# Side-chain replacements in a minibinder against RelE

The target is the addiction module toxin RelE from Sphingomonas.

Target sequence: MRPVTWAPRAKADLARIDVFYAERDPDFADEIGRAAIAASRFLGEFPAAGPIVDRDARKWRIAETDFLLLYRITFTGVEILRVRHGREDWQRAEP

Starting binder: PEEFFRKLRERLEEAAPGASPEKIEKIFEALRYFFSNVLANDPAEYGDEDFYEVFKEIFDFYGAKVSEERIRALVKAIKALL

Structure prediction before any mutation:
């Protein structure tokens, strides 16, 4: 398995999402966390899975959520750059 | 989506006839996860080369020797289902 790292902003993004949902829908907060981990592991194994959105940045939807992982392929593995919410754009447009 | 995955499995078995059943199951699980994401988003964001690369990555990871021609045939068949 290639290493997957989470940039500080991506960790903060996920923590903010978790805090938001923990009070509102704790089952969904748990689901987001679990699905984010599963997504990161899949990308570590298959880095080309997400479509390119900018030069070397790629996106990958966290399963069963409207949140996207923004990531890049590195020479050692995969780096998760951001966790973004797609609900602000119901057309699912790319950033 | 169940019919899509049934056809996906059929085409996978045709593309990799020498792969063990255990290897086919692992490859299918990876493809199932991948295409569940694709179907929930916009398949049009993927070109033929994008699908080719992810199929090749998955086949290589599990040690399934599948020719480029067979992978491209698989991509074409699967895109027709999307």
């Amino acid at each position: 398995m290639r290493p997957v790292t989470w940039a500080p902003r991506a960790k903060a993004d996920l923590a903010r999402i978790d805090v938001f949902y923990a009070e509102r829908d704790p089952d969904f907060a748990d689901e987001i966390g679990r699905a984010a981990i599963a997504a990161s592991r899949f990308l570590g194994e298959f880095p080309a899975a997400g479509p390119i959105v900018d030069r070397d940045a790629r996106k990958w939807r966290i399963a069963e959520t409207d949140f996207l992982l923004l990531y890049r392929i590195t020479f050692t593995g995969v780096e998760i750059l951001r966790v973004r919410h797609g609900r602000e754009d119901w057309q699912r447009a790319e950033p | 989506p169940e019919e899509f995955f049934r056809k996906l499995r059929e085409r996978l078995e045709e593309a990799a006839p020498g792969a063990s059943p255990e290897k086919i199951e692992k490859i299918f699980e990876a493809l199932r996860y991948f295409f569940s994401n694709v179907l929930a988003n916009d398949p049009a964001e993927y070109g033929d080369e994008d699908f080719y690369e992810v199929f090749k990555e998955i086949f290589d990871f599990y040690g399934a020797k599948v020719s480029e021609e067979r992978i491209r045939a698989l991509v074409k068949a699967i895109k027709a289902l999307l």

Every structure and binding outcome described here comes from computation, not measurement.

## 1. Asn37→Phe

Binder Asn37, in helix 2, rests against target Trp60 and hydrogen-bonds to the backbone of target Arg61. The Asn37→Phe substitution sharply reduces predicted affinity. No reliable bound arrangement emerges, perhaps because a rigid ring is too bulky here. The starting design remains the current lead.

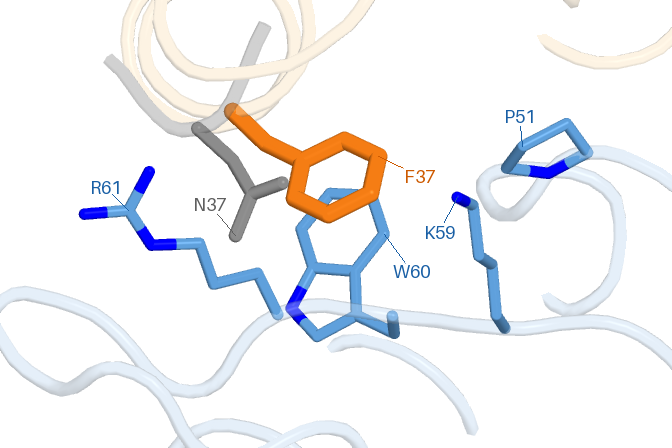
Asn37→Phe near target Trp60 and Arg61, with the old side chain gray, the new one orange and target residues blue. Throughout, dashed lines are the polar contacts of just the one model drawn; the discussion ignores those that don't recur across predictions.

## 2. Glu57→Gln

In helix 3, binder Glu57 touches target Phe46 and Ala48 and hydrogen-bonds to the latter's backbone. Glu57→Gln leaves an about equally good binder in the model. The amide keeps these contacts, suggesting that the charge is dispensable. The current lead stays.

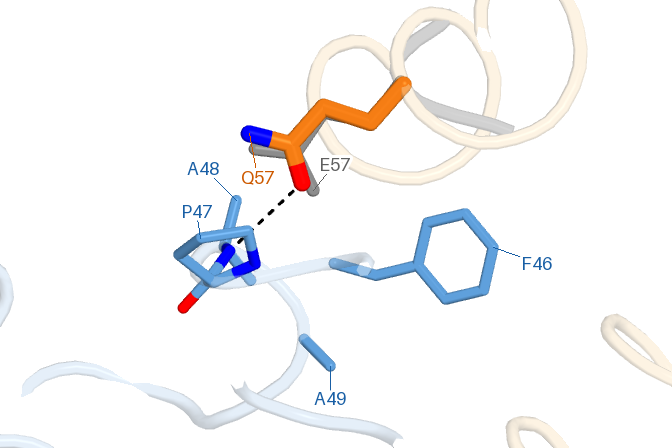
Glu57→Gln beside target Phe46 and Ala48.

## 3. Tyr33→Phe

Binder Tyr33, in helix 2, lies against target Phe42 and Trp60. Removing its hydroxyl renders the binder less sticky in the prediction. Phenylalanine keeps both partners and adds target Ala38 and Ala39, while binder Asn37 and Asn41 gain contacts with target Arg61. The contacts do not explain the loss, and tyrosine stays.

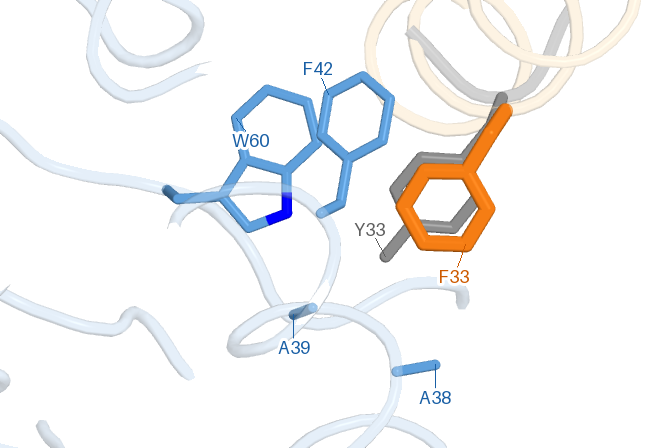
Tyr33→Phe with target Ala38, Ala39, Phe42 and Trp60.

## 4. Ala40→Glu

Consider Ala40→Glu, in helix 2, where the binder's backbone hydrogen-bonds to target Arg61. It tends to leave predicted binding alone. Glutamate keeps that bond and adds packing and a salt bridge with Arg61, but sits near target Glu64, whose repulsion may cancel the benefit. The replacement is not kept.

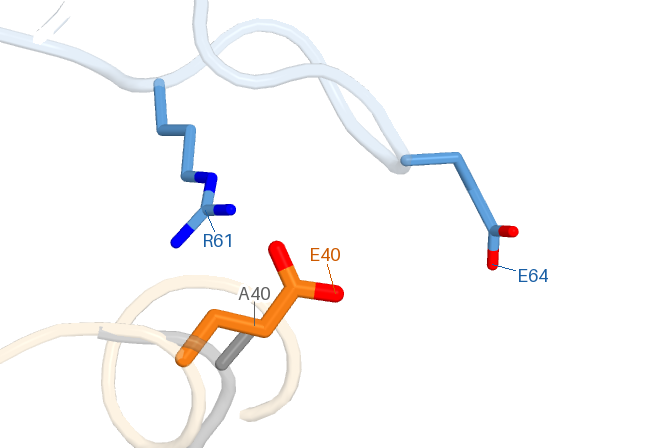
Ala40→Glu near target Arg61 and Glu64.

## 5. Tyr46→Ile

Binder Tyr46, in a loop, leans on target Pro51 and hydrogen-bonds to the backbone of target Ala49. With isoleucine there, predicted engagement of the target wanes steeply. The model finds no convincing complex, plausibly because isoleucine offers neither a flat ring nor a hydroxyl. Tyrosine stays.

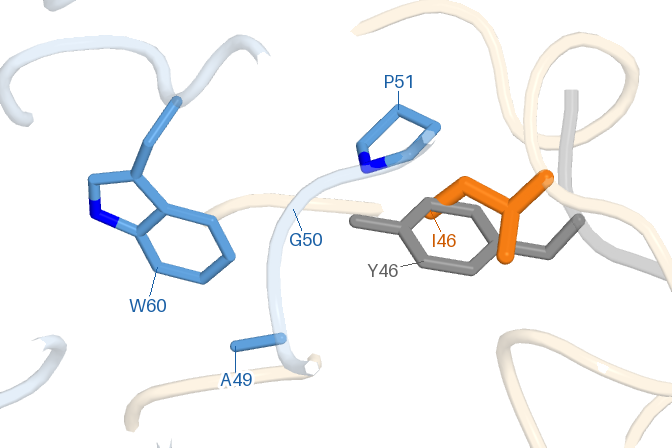
Tyr46→Ile near target Ala49 and Pro51.

## 6. Asn37→Ile

This mutant exchanges binder Asn37, with its contacts to target Trp60 and the Arg61 backbone, for a branched hydrocarbon. The computed verdict is affinity-enhancing.

Isoleucine gives up the hydrogen bond but nestles against target Trp60, Arg61 and Ala63. Binder Tyr33 also gains a hydrogen bond to Trp60, and binder Asn41 gains one to Arg61. A compact nonpolar group seems to fill this spot well. The mutant becomes the current lead.

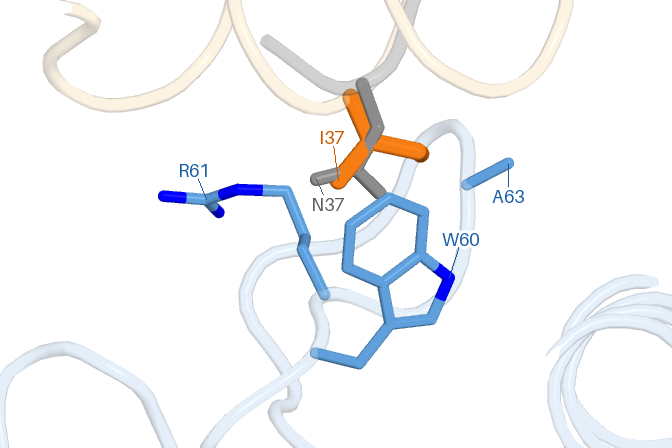
Asn37→Ile with target Trp60, Arg61 and Ala63.

## 7. Tyr33→Pro and Glu57→Asp

Binder Tyr33 contacts target Phe42 and Trp60, while binder Glu57 contacts target Phe46 and Ala48. The paired substitutions greatly reduce predicted affinity, and no dependable binding mode appears. Proline removes the aromatic ring and may distort helix 2, and aspartate has a shorter reach, but their effects cannot be separated. Neither is kept.

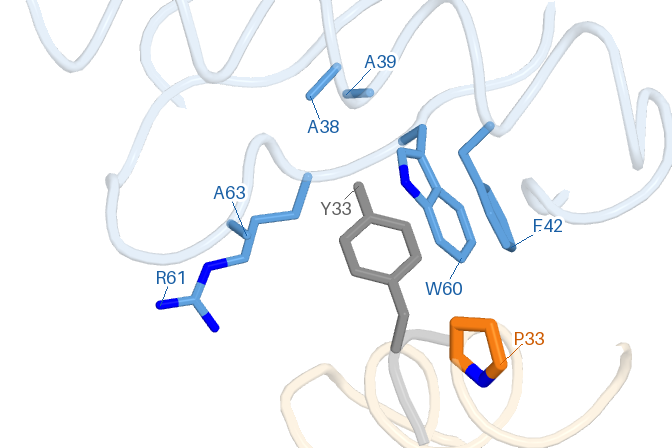
Tyr33→Pro near target Phe42 and Trp60.

## 8. Ile37→Val and Tyr46→Asn

Binder Ile37 touches target Trp60, Arg61 and Ala63, and binder Tyr46 meets target Ala49 and Pro51. Shrinking both leaves a weaker predicted binder. Valine loses Ala63, and asparagine only grazes Ala49 and Pro51. Either loss could be responsible, and the current lead stands.

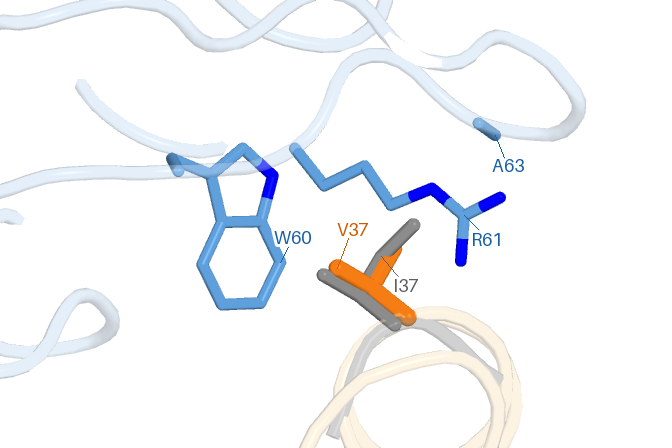
Ile37→Val with target Trp60, Arg61 and Ala63.

## 9. Ile37→Tyr

Tyrosine takes the place of binder Ile37 against target Trp60, Arg61 and Ala63. This renders the binder far less sticky in the model.

Tyrosine touches Trp60 and Arg61 and hydrogen-bonds to the Arg61 backbone, but misses Ala63. Binder Tyr33 loses its hydrogen bond to Trp60, and binder Val54 loses contact with target Ala49. The large ring probably unsettles the surrounding fit, so isoleucine stays.

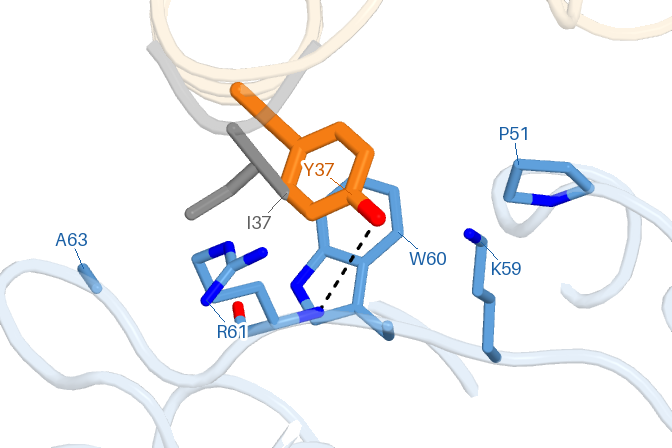
Ile37→Tyr with target Trp60, Arg61 and Ala63.

## 10. Asn41→Ser

Consider Asn41→Ser, in helix 2, where the binder's asparagine lies against target Arg61 and hydrogen-bonds to it. The replacement improves predicted binding. Serine scarcely reaches Arg61, so the contacts do not account for the gain, though a smaller residue might ease crowding. This mutant is now the current lead.

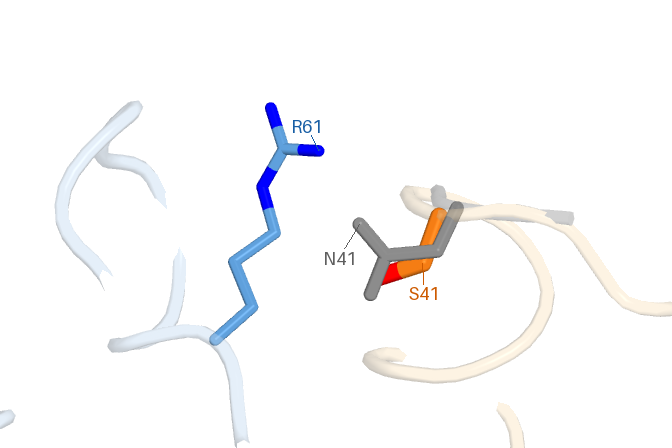
Asn41→Ser beside target Arg61.

## 11. Pro1→Asp and Glu57→Gln

Binder Pro1, at the chain's tip, has no lasting target contact, whereas binder Glu57 meets target Phe46 and Ala48. Predicted engagement by the double mutant persists essentially unchanged. Aspartate likewise makes no lasting contact. Glutamine packs less against Ala48 but keeps Phe46 and the backbone hydrogen bond, which apparently suffices. Neither replacement is adopted.

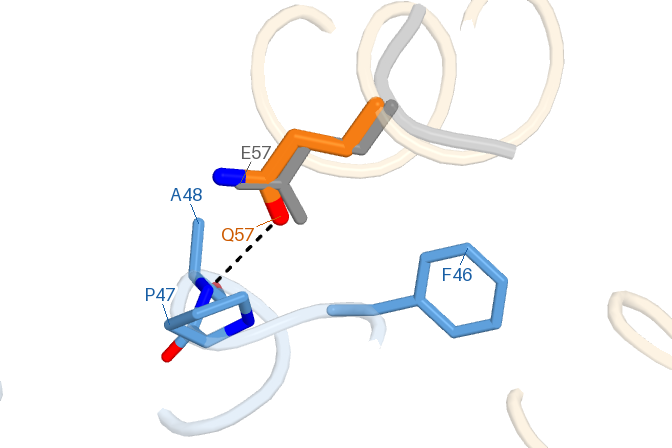
Glu57→Gln with target Phe46, Pro47 and Ala48.

## 12. Tyr46→Asp

Aspartate replaces binder Tyr46, the loop residue that meets target Pro51 and the Ala49 backbone. The prediction marks it as strongly affinity-reducing, with no trustworthy placement on the target. A short, charged side chain probably can neither cover the proline nor reproduce tyrosine's hydrogen bond. The current lead holds.

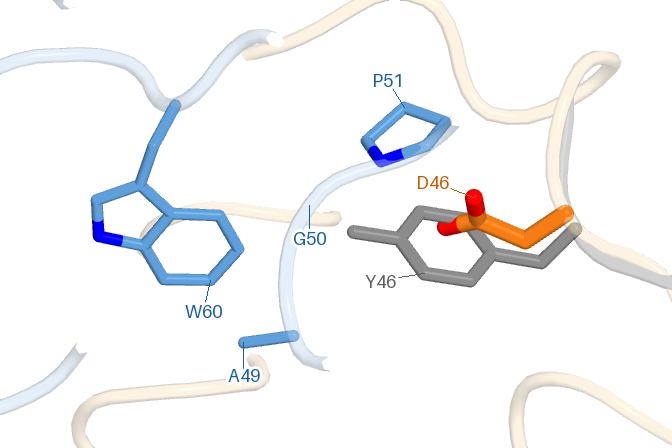
Tyr46→Asp, overlaid on the earlier design's pose, near target Ala49 and Pro51.

## 13. Phe61→Leu

Binder Phe61, in helix 3, sits against target Glu45 and Phe46. The Phe61→Leu substitution severely reduces predicted affinity.

Leucine retains only Phe46, and binder Tyr46 and Glu57 lose their hydrogen bonds to the backbone of target Ala49 and Ala48, respectively. The broad ring may hold the binder in register along this target loop. Phenylalanine stays.

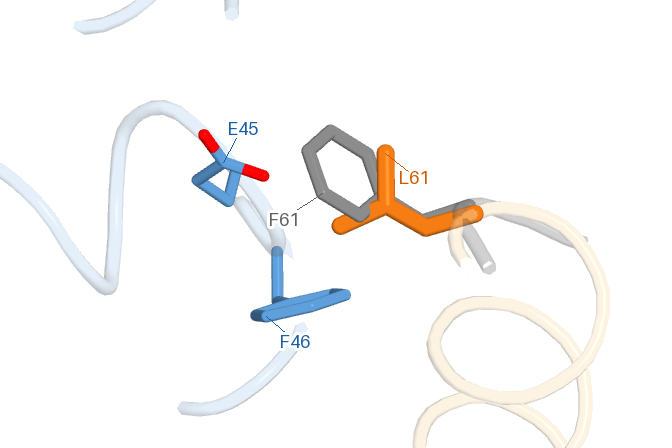
Phe61→Leu with target Glu45 and Phe46.

## 14. Glu57→Gln and Leu74→Phe

Binder Glu57 contacts target Phe46 and Ala48, while binder Leu74, in helix 4, has no persistent target contact. Together the replacements leave a stronger predicted binder.

Glutamine preserves glutamate's contacts, Phe74 stays off the interface, and binder Val54 gains contact with target Ala48. Since Glu57→Gln made little difference earlier, Phe74 may help through the binder's internal packing, but it is never tested alone. Both enter the current lead.

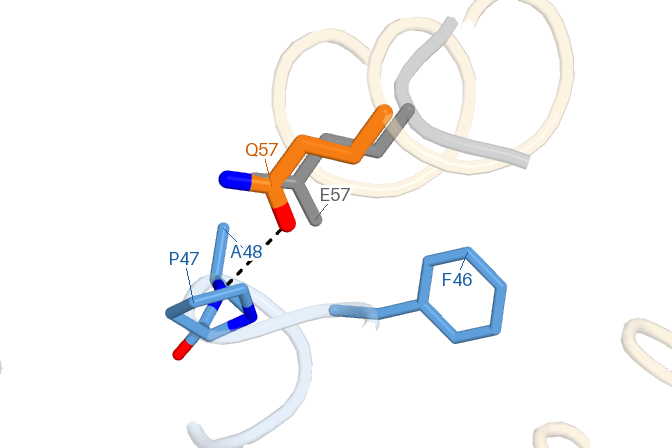
Glu57→Gln near target Phe46 and Ala48.

## 15. Phe34→Trp and Phe61→Ser

Binder Phe34, in helix 2, touches target Phe42, Ala49 and Trp60, and binder Phe61 touches target Glu45 and Phe46. The pair of replacements renders the binder less sticky in the prediction.

Tryptophan keeps its partners and adds a hydrogen bond to the Ala49 backbone, while serine retains only Phe46. Binder Tyr33 and Tyr46 lose their hydrogen bonds to the target, and binder Glu45 loses contact with target Pro51. Removing the ring at 61 is a plausible cause, though tryptophan may contribute. Neither is kept.

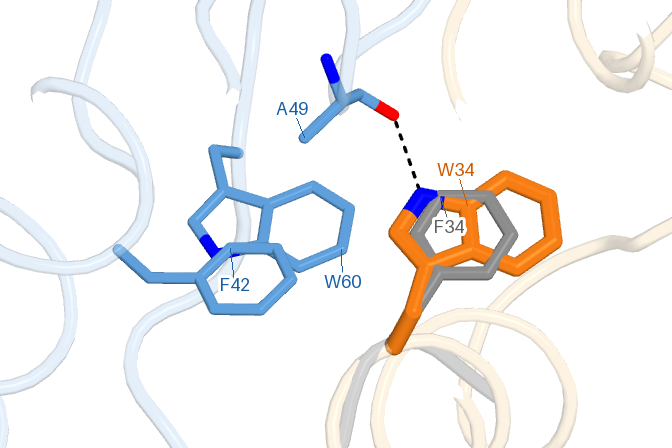
Phe34→Trp with target Phe42, Ala49 and Trp60.

## 16. Ile37→Tyr

Consider Ile37→Tyr in the updated current lead, where the binder's isoleucine still meets target Trp60, Arg61 and Ala63. It worsens predicted binding greatly. Tyrosine trades Ala63 for target Pro51, and binder Tyr33 again loses its hydrogen bond to Trp60. Excess bulk remains the likely reason, and isoleucine stays.

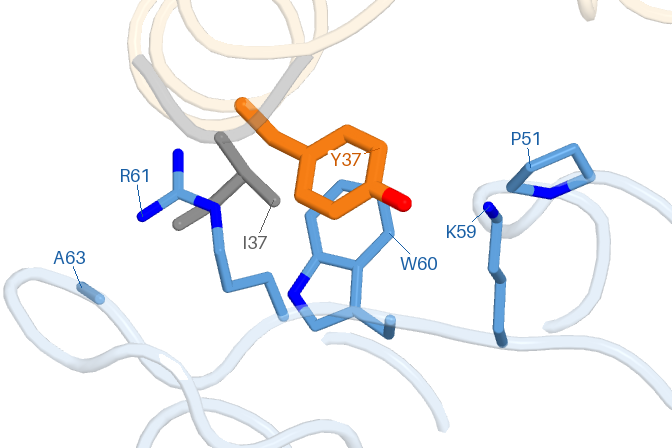
Ile37→Tyr with target Pro51, Trp60, Arg61 and Ala63.

## What this target wants from a binder

The best design is mutant 14, which carries Asn37→Ile, Asn41→Ser, Glu57→Gln and Leu74→Phe and is predicted to bind far better than the starting design.

Final binder: PEEFFRKLRERLEEAAPGASPEKIEKIFEALRYFFSIVLASDPAEYGDEDFYEVFKQIFDFYGAKVSEERIRAFVKAIKALL

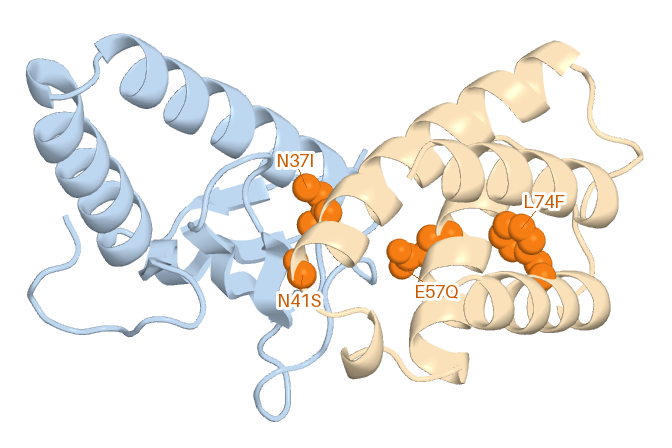
The final complex, with the target pale blue, the binder pale orange and side chains that differ from the start as orange spheres.

Around target Phe42 and Trp60, the predictions favor nonpolar coverage from helix 2. Binder Tyr33 does best with both ring and hydroxyl, alongside Phe34 and Val38. Position 37 prefers a compact, branched isoleucine that reaches target Ala63, and position 41 prefers small serine to asparagine.

Along the target loop from Phe46 to Pro51, they favor the binder's aromatic Tyr46 and Phe61, with Val54 and Ile58 adding hydrophobic contact. Binder position 57 accepts glutamine or glutamate, either of which hydrogen-bonds to the backbone of target Ala48. Binder Glu45 supplies a salt bridge to target Lys59, though its value is untested.

The predictions argue against aromatic rings at binder position 37 and against giving up the rings at 46 and 61. They also caution against adding polar contacts for their own sake, since a new salt bridge at position 40 brings no computed gain, while serine at 41 does better despite losing a hydrogen bond.